Variants of a minibinder against LptE

The target was the LPS-assembly lipoprotein LptE from Alteromonadaceae.

Target sequence: MTLKTFSYGFLILSISLLSACGFAPRGSYLLDDKLTQIYVSSSDEFSPLVREVKRQLTQNNVAVFEFPQGDVPTLHLSGENISKRTLSLFENGQVAEYELSYQVGGYLQIAEEGNYPISVQLHRDFQDNPLAALAKQRERELLYDELRTMAADQIMRQLATVSW

Starting binder: SLEEILRTLLRMQREAERQIKIKKKKHKKALRKILKRRNMPNGPDNIREIKRLMKIFNKLIGEIWMLLPILDILKTAAAMVEIMIAKANQ

Folding the sequences together gives this model.
Amino acid sequence: MTLKTFSYGFLILSISLLSACGFAPRGSYLLDDKLTQIYVSSSDEFSPLVREVKRQLTQNNVAVFEFPQGDVPTLHLSGENISKRTLSLFENGQVAEYELSYQVGGYLQIAEEGNYPISVQLHRDFQDNPLAALAKQRERELLYDELRTMAADQIMRQLATVSW
Amino acid sequence: SLEEILRTLLRMQREAERQIKIKKKKHKKALRKILKRRNMPNGPDNIREIKRLMKIFNKLIGEIWMLLPILDILKTAAAMVEIMIAKANQ
């Protein structure tokens, strides 16, 4: 067996692992050709929402700046609004289910063109368990992170509607 | 004991949350100072101060990025220990 045969085997295996289960299709967005640079402004620059939006922008060939620049389009993201609404009760009157709601708004500011609004609202049902409060709180936090990923996709889709 | 482990994890979680909050405030303050200095004339003193503020700004980013996954681990560990306590009491 030659070294080249081993190298081909390793290369094919590596490519197969990259293409195997767990590789999800990524969102692809048709952004305006002039949107090559952006600054993302937020009340929490380190939130999972902002992080996912920046990741998606980078993957779609938009350079994300660390500082605002006068002529660079700015995506302003408002604070997240997280709320819950009671869906059902246990027989003892304690809440059994919530609808968890996630809202974020903002706008894309483009110098000399104007502001283009962004608005996302998402909902998910959640089953409560008072005996495992820390575990259910962590489950809710992870669910909100999933909603933030979905919100980032919606923000990108809304950015794709902007042309100037 | 599991209860002592849980108390320790919760104490560590609260401290990590406190540190992240402080560092985020310092990060915003550093950004505001940098932007203010960028609107000032470009003298050697101003350039030197911007460079100093940039070092602080970048260091805070790194520290926050280090603490965030630690906080996630602590939250998950506390949730796991809570489940273990509940199972031990059955």

All structures here were computed, and every verdict on binding is a prediction from a modelled interface, not a measurement.

Round 1 changed the starting binder's isoleucine 34 to tryptophan, lysine 75 to tryptophan and glutamate 82 to methionine. Ile34, on helix 1, had rested against target Phe67. On helix 2, Lys75 had lain along target Arg138 and formed a salt bridge with Glu141, while Glu82 had hydrogen-bonded to the target backbone from Ala133 to Ala135. The variant was predicted to grip the target far less firmly than the start, which remained the incumbent. It could not be placed reliably on LptE. Added bulk or lost polar contacts could have been responsible.

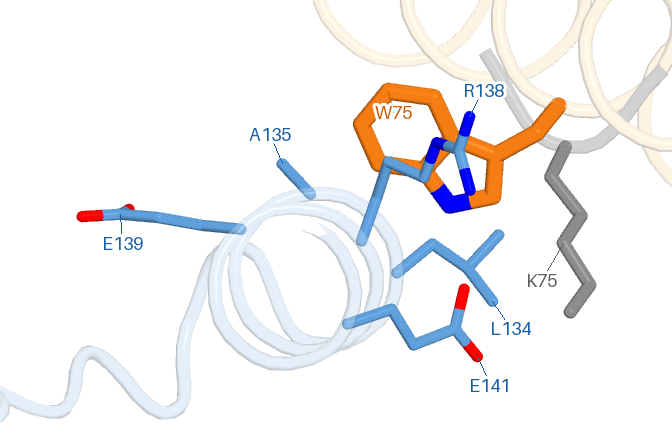
Lysine 75 to tryptophan, overlaid on the earlier pose near target Arg138 and Glu141, with the old side chain gray, the new one orange and target residues blue. Throughout, dashed lines are the polar contacts of just the one model drawn; the text follows the consensus of the predictions, so the two can differ.

Round 2 changed leucine 68 to arginine, alanine 79 to methionine and isoleucine 83 to tryptophan, all on binder helix 2. Leu68 had grazed target Phe46, and the other two had sat against target Ala135. Once these changes were made, the predicted interaction was severely undermined. No dependable bound arrangement emerged. Two larger side chains may have crowded target Ala135, though neither was tested alone.

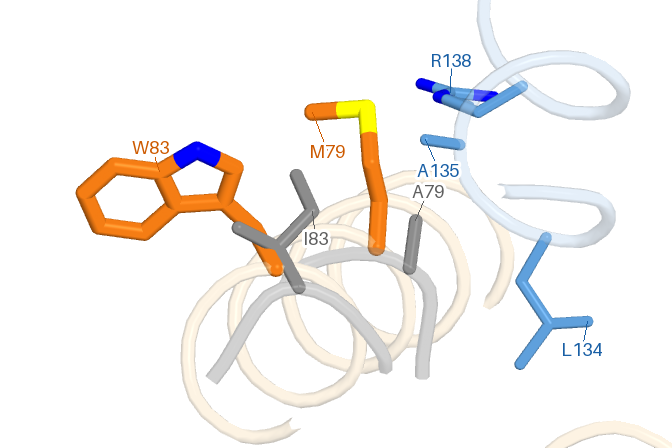
Alanine 79 to methionine and isoleucine 83 to tryptophan, with target Leu134, Ala135 and Arg138.

Round 3 changed isoleucine 64 to tyrosine, at a helix 2 position that had leaned on target Phe46. Predicted binding, given this change, dropped sharply. The tyrosine's contacts were too uncertain to read, but a long ring with a polar tip may have fitted poorly where a compact hydrocarbon had been.

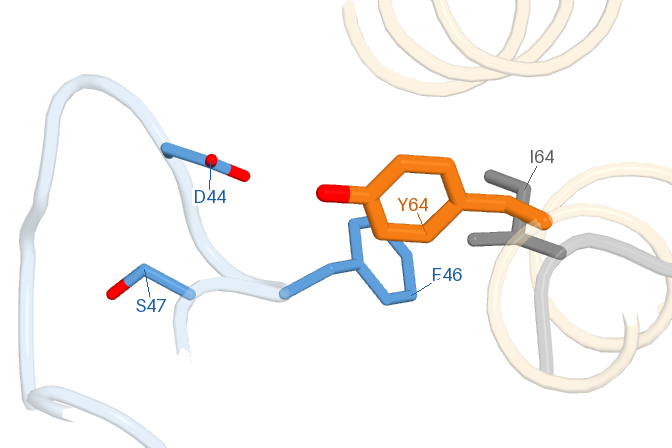
Isoleucine 64 to tyrosine, overlaid on the earlier pose with target Asp44, Phe46 and Ser47.

Round 4 changed leucine 10 to methionine, aspartate 72 to phenylalanine and glutamate 82 to arginine. Binder Leu10 had brushed target Leu134, Asp72 had formed a salt bridge with target Arg138, and Glu82 had bonded to the backbone around target Leu134. Engineered into the incumbent, these changes greatly loosened predicted binding. The model gave no trustworthy placement. Removing two acids and adding a positive charge plausibly suited the region around target Arg138 badly.

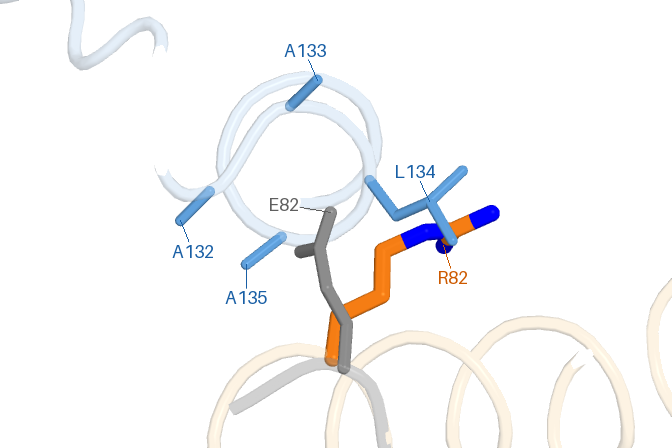
Glutamate 82 to arginine, overlaid on the earlier pose with target Ala132 through Ala135.

Round 5 changed histidine 27 to asparagine, methionine 54 to leucine and glutamate 82 to serine. The old side chains had touched target Phe46, Phe67 and the stretch from Ala132 to Ala135, respectively. Against the target, the set made for a much worse predicted binder. With the complex left uncertain, the contacts could not say which change was at fault.

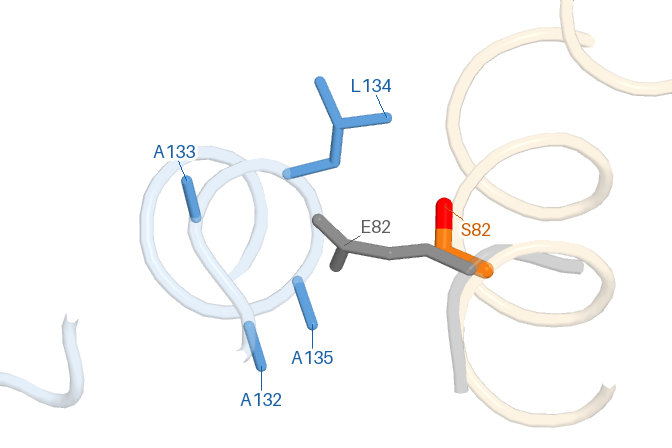
Glutamate 82 to serine, superposed on the earlier pose beside target Ala132 through Ala135.

Round 6 changed lysine 24 to arginine, glutamate 82 to tryptophan and isoleucine 83 to valine. Binder Lys24 had paired with target Asp44 and lain against Phe46, while binder Glu82 and Ile83 had covered target Ala132 to Ala135. The resulting binder was expected to hold the target far less firmly than the incumbent. Its position on LptE was unresolved. Tryptophan was the most drastic substitution and so a reasonable suspect, but the milder two could not be cleared.

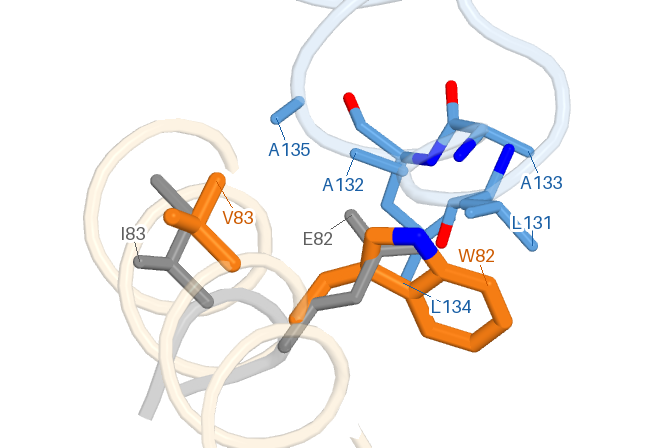
Glutamate 82 to tryptophan and isoleucine 83 to valine, overlaid on the earlier pose with target Leu131 through Ala135.

Round 7 changed isoleucine 61 to leucine on binder helix 2, where the isoleucine had touched target Phe46. With this change in place, the modelled interaction was badly undermined. No reliable complex was obtained. Leucine differs from isoleucine only in branching, and the contacts did not explain so large an effect.

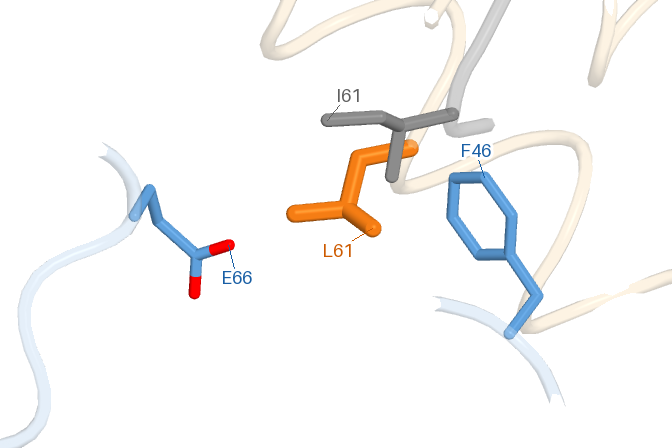
Isoleucine 61 to leucine, with target Phe46 and Glu66.

Round 8 changed alanine 78 to leucine, at a helix 2 position that had only skimmed target Leu134. Computed binding dropped, and the start was still the incumbent. The variant had no well-defined seat on the target. A larger side chain may have disturbed packing at the edge of the interface, though no contact showed this.

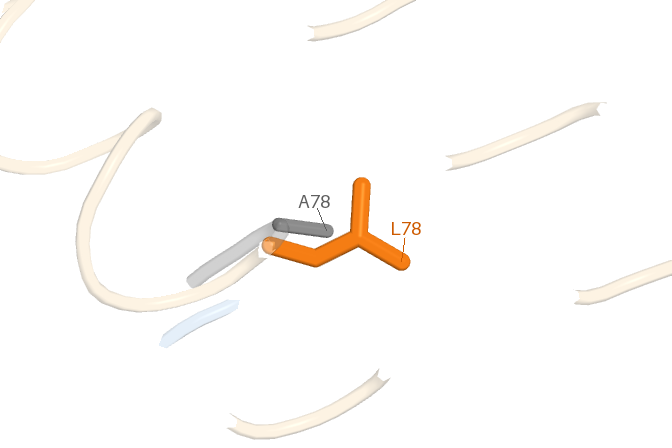
Alanine 78 to leucine, with no target residue near enough to draw.

Round 9 changed leucine 31 to lysine on binder helix 1, where the leucine had rested on target Phe67. Built into the incumbent, this change greatly tightened predicted binding, and the variant became the new incumbent. Lys31 kept the contact with target Phe67 and added a salt bridge to Glu45 and hydrogen bonds to Tyr39 and the Glu66 backbone. Binder Lys28 lost its hydrogen bond to the backbone of target Ser43. Lysine probably suited this mixed site because its hydrocarbon stem could cover the ring while its charged tip reached polar partners that leucine could not use.

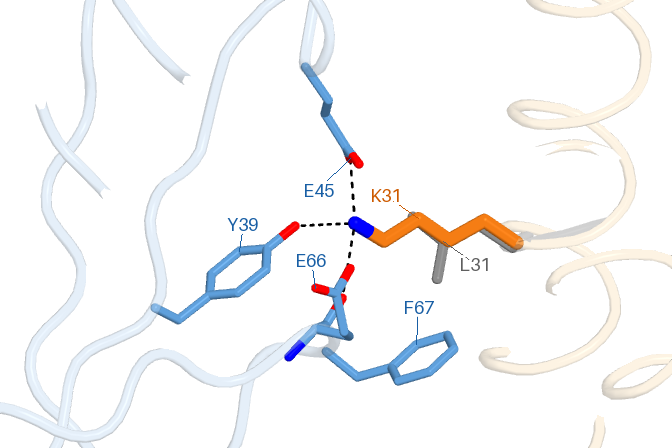
Leucine 31 to lysine, with the old binder overlaid on the new pose beside target Tyr39, Glu45, Glu66 and Phe67.

Round 10 changed lysine 31 to glycine. The lysine had engaged target Tyr39, Glu45, Glu66 and Phe67. This made for a worse predicted binder, and Lys31 stayed. Glycine made only glancing contact with target Phe67, supporting the inference that the lysine's reach and charge mattered. Glycine also tends to destabilize helices.

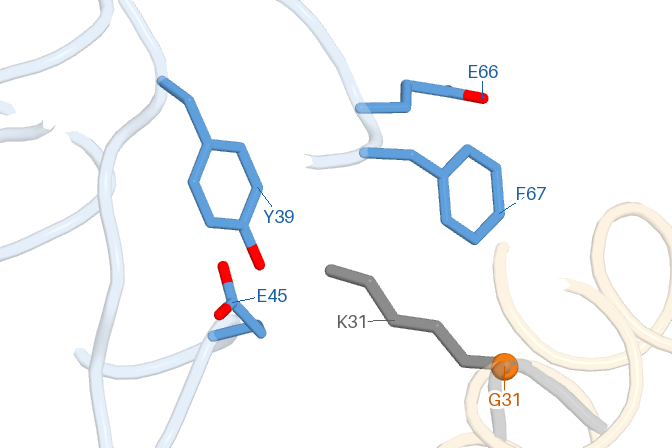
Lysine 31 to glycine, with target Tyr39, Glu45, Glu66 and Phe67.

Round 11 changed glutamate 82 to phenylalanine. The glutamate had nestled against target Ala132 to Leu134 and hydrogen-bonded to the backbone of Ala133 to Ala135. The change yielded a binder predicted to grip less firmly than the incumbent. Phe82 still touched target Ala132 and Leu134, but without the hydrogen bonds. Their loss need not have been the cause, since a bulky, nonpolar ring may itself have sat poorly against exposed backbone.

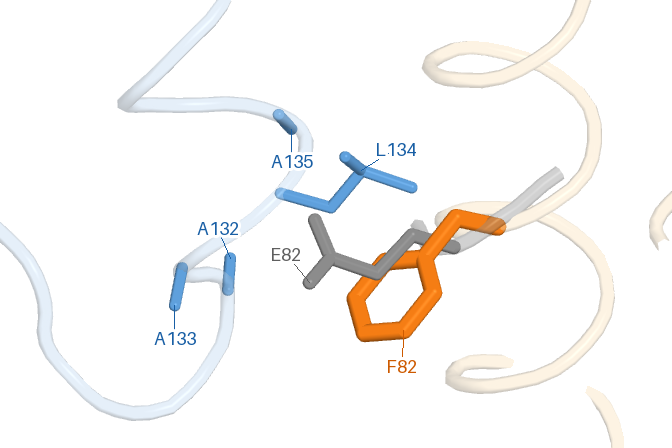
Glutamate 82 to phenylalanine, with target Ala132 through Ala135.

Round 12 changed methionine 54 to phenylalanine, isoleucine 64 to tyrosine and tryptophan 65 to tyrosine. These helix 2 residues had contacted target Phe67, Phe46 and Arg51, respectively. Once the changes were made, the predicted interaction was much weakened. Each position kept its partner, Tyr64 added hydrogen bonds to target Arg51 and the Phe46 backbone, and binder Leu68 reached target Arg51. However, binder Lys24 lost its salt bridge to target Asp44, and binder Ile61 came off target Phe46. The new rings may have disrupted the fit around that residue, consistent with round 3, at a cost the added bonds did not repay.

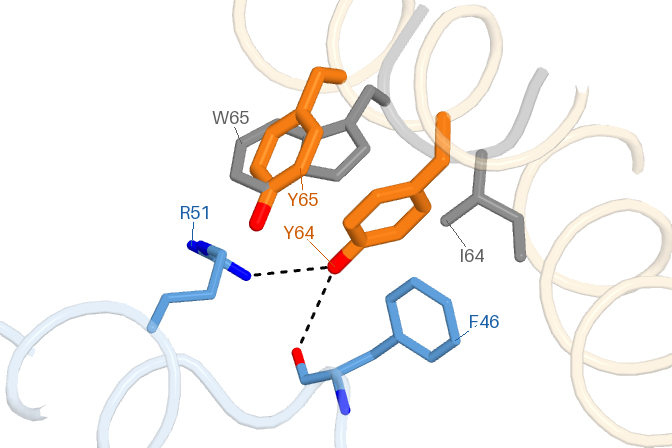
Isoleucine 64 to tyrosine and tryptophan 65 to tyrosine, with target Phe46 and Arg51.

Round 13 changed leucine 35 to isoleucine, methionine 54 to leucine and isoleucine 61 to lysine. In the incumbent, Leu35 had touched target Phe67 and Pro68, Met54 target Phe67, and Ile61 target Phe46. Predicted binding rose, and all three changes were carried forward with Lys31. Ile35 retained only target Pro68, and Leu54 stayed on target Phe67. Lys61 still lay against target Phe46 and gained a salt bridge to Glu66. That charge pair was a plausible source of the gain, although no variant isolated it.

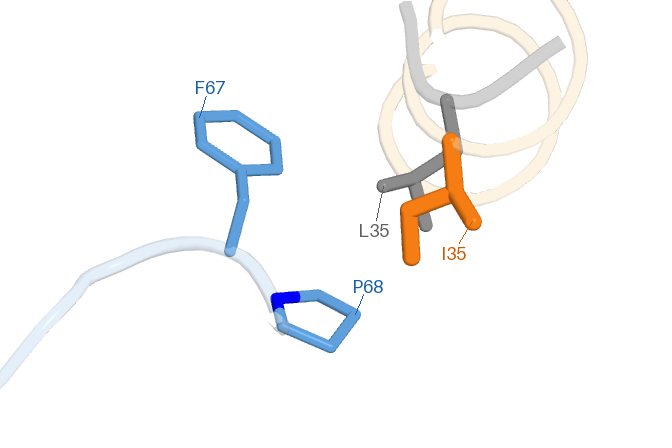
Leucine 35 to isoleucine, with target Phe67 and Pro68.

Round 14 changed lysine 24 to tyrosine, lysine 75 to alanine and glutamate 82 to methionine. The lysines had formed salt bridges with target Asp44 and Glu141, respectively, and the glutamate had bonded to the backbone around target Leu134. Introduced into the incumbent, the changes loosened modelled binding by a wide margin. Tyr24 stayed on target Phe46 and hydrogen-bonded to Asp44 and the backbone of Ser43 and Glu45. Ala75 made no lasting contact, and Met82 touched only target Leu134. Binder Leu10 and Phe57 lost contact with target Leu134 and Glu66, respectively, and binder Asp72 lost a backbone hydrogen bond with target Arg138. The missing salt bridges and thinner packing may together have outweighed the tyrosine's new bonds.

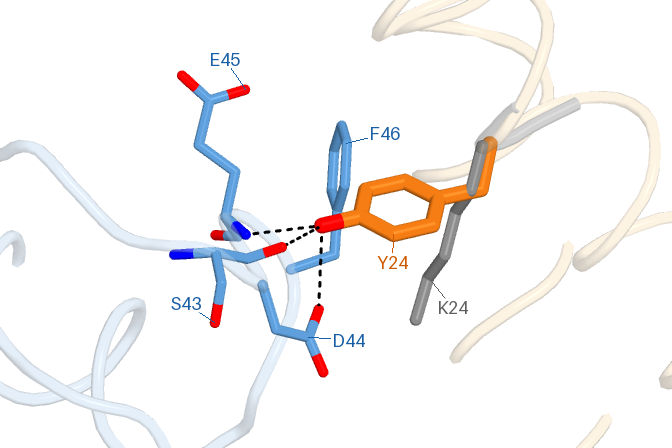
Lysine 24 to tyrosine, with the old binder overlaid on the new pose beside target Ser43 through Phe46.

Round 15 changed lysine 31 to histidine, lysine 61 to phenylalanine and glutamate 82 to isoleucine. Binder Lys31 had paired with target Glu45, Lys61 with target Glu66, and Glu82 with the target backbone from Ala133 to Ala135. The combination made for a far worse binder in the prediction. No credible bound structure resulted. Neither replacement for lysine offers a long, reliably charged side chain, so both salt bridges were probably forfeited.

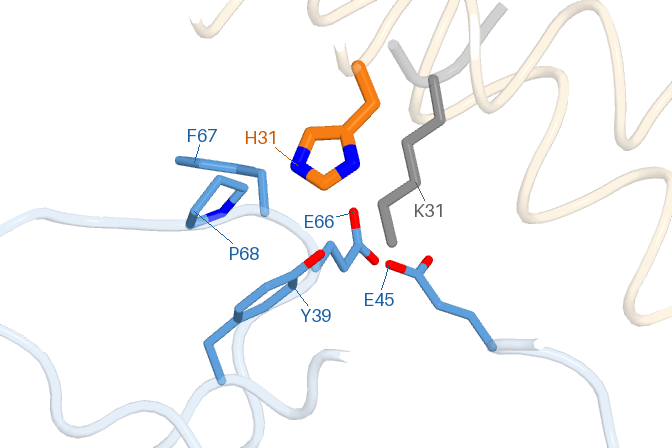
Lysine 31 to histidine, with target Tyr39, Glu45, Glu66, Phe67 and Pro68.

Round 16 changed glutamate 82 to serine on its own, replacing the side chain that had spanned target Ala132 to Ala135. This yielded a binder predicted to grip about as firmly as the incumbent, which was kept. Ser82 touched only target Leu134 and made none of the backbone hydrogen bonds. Those bonds thus appeared dispensable in this background, suggesting that the phenylalanine in round 11 had suffered from its bulk or nonpolar character.

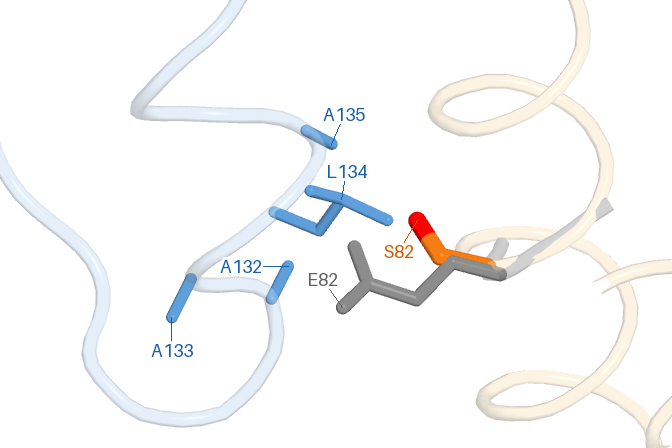
Glutamate 82 to serine, with target Ala132 through Ala135.

Round 17 changed glutamate 17 to lysine, tryptophan 65 to glutamate and isoleucine 83 to glutamine. Binder Glu17 had lacked a consistent partner, Trp65 had lain against target Phe46 and Arg51, and Ile83 against target Ala135. After these changes, the predicted interaction was roughly preserved, and the incumbent stood. Lys17 likewise found no partner, Gln83 stayed on target Ala135, and Glu65 touched target Phe46 without pairing with Arg51. These positions seemed tolerant of polar residues, though opposing effects could have cancelled.

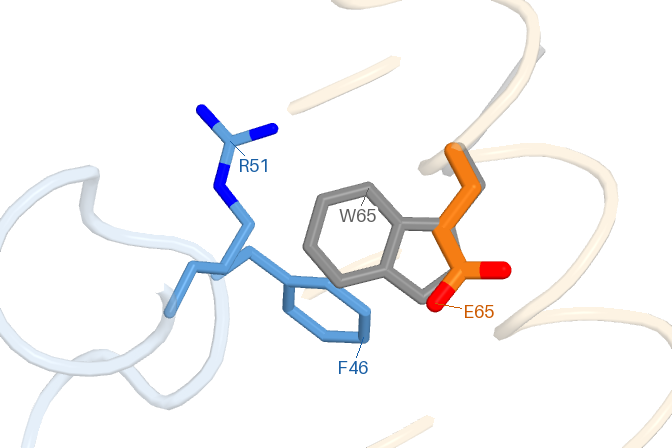
Tryptophan 65 to glutamate, with target Phe46 and Arg51.

Round 18 changed histidine 27 to leucine on binder helix 1, where the histidine had sat against target Phe46. Predicted binding, given this change, fell, and His27 was retained. Leucine touched the same residue, so the contacts did not explain the difference. A flat histidine ring may have matched the phenylalanine better than a branched chain did.

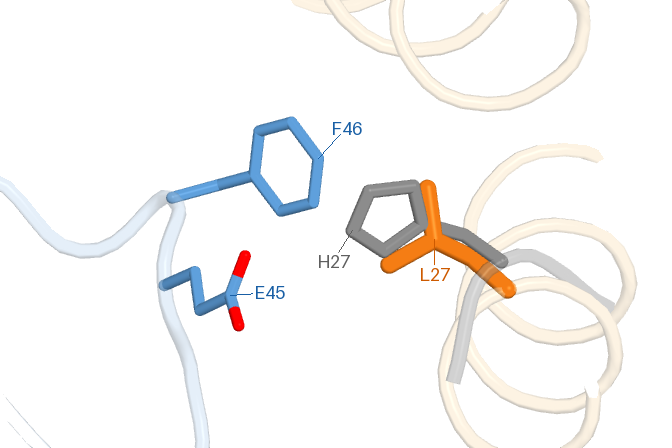
Histidine 27 to leucine, with target Glu45 and Phe46.

The best design of the series was the incumbent from round 13, carrying leucine 31 to lysine, leucine 35 to isoleucine, methionine 54 to leucine and isoleucine 61 to lysine. It was predicted to bind far better than the start, and its interface was modelled with confidence.

Final binder: SLEEILRTLLRMQREAERQIKIKKKKHKKAKRKIIKRRNMPNGPDNIREIKRLLKIFNKLKGEIWMLLPILDILKTAAAMVEIMIAKANQ

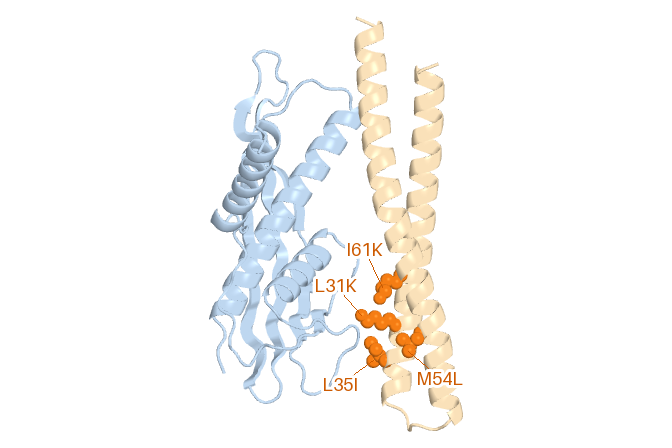
The whole final complex, with the target pale blue, the binder pale orange and the side chains that differ from the start as orange spheres.

The predictions favor a binder that surrounds the target's two loop phenylalanines, Phe46 and Phe67, while pairing with the acids beside them. Lysine can do both jobs. The clearest case is binder position 31, where it lies on target Phe67 and reaches Glu45, Tyr39 and the Glu66 backbone. Binder Lys24 and Lys61 repeat the pattern on target Phe46, pairing with Asp44 and Glu66, though neither lysine was tested in isolation. Around target Phe46, the predictions also prefer histidine over leucine at binder position 27 and isoleucine over tyrosine at 64. Hydrophobic side chains at binder positions 34, 35, 54 and 57 cover target Phe67 and Pro68.

Along the target helix bearing Arg138 and Glu141, the favored design keeps complementary charges at binder Asp72 and Lys75, a hydrogen bond from Thr76, and small residues at 78 and 79. Of these, only position 78 was varied alone. Binder position 82 accepts glutamate or the small, polar serine, and positions 65 and 83 appear permissive. The predictions argue against large rings at binder positions 64 and 82, leucine at 61 or 78, and giving up the lysine at 31. They also suggest that extra hydrogen bonds are a poor trade when existing salt bridges and packing are lost along the way.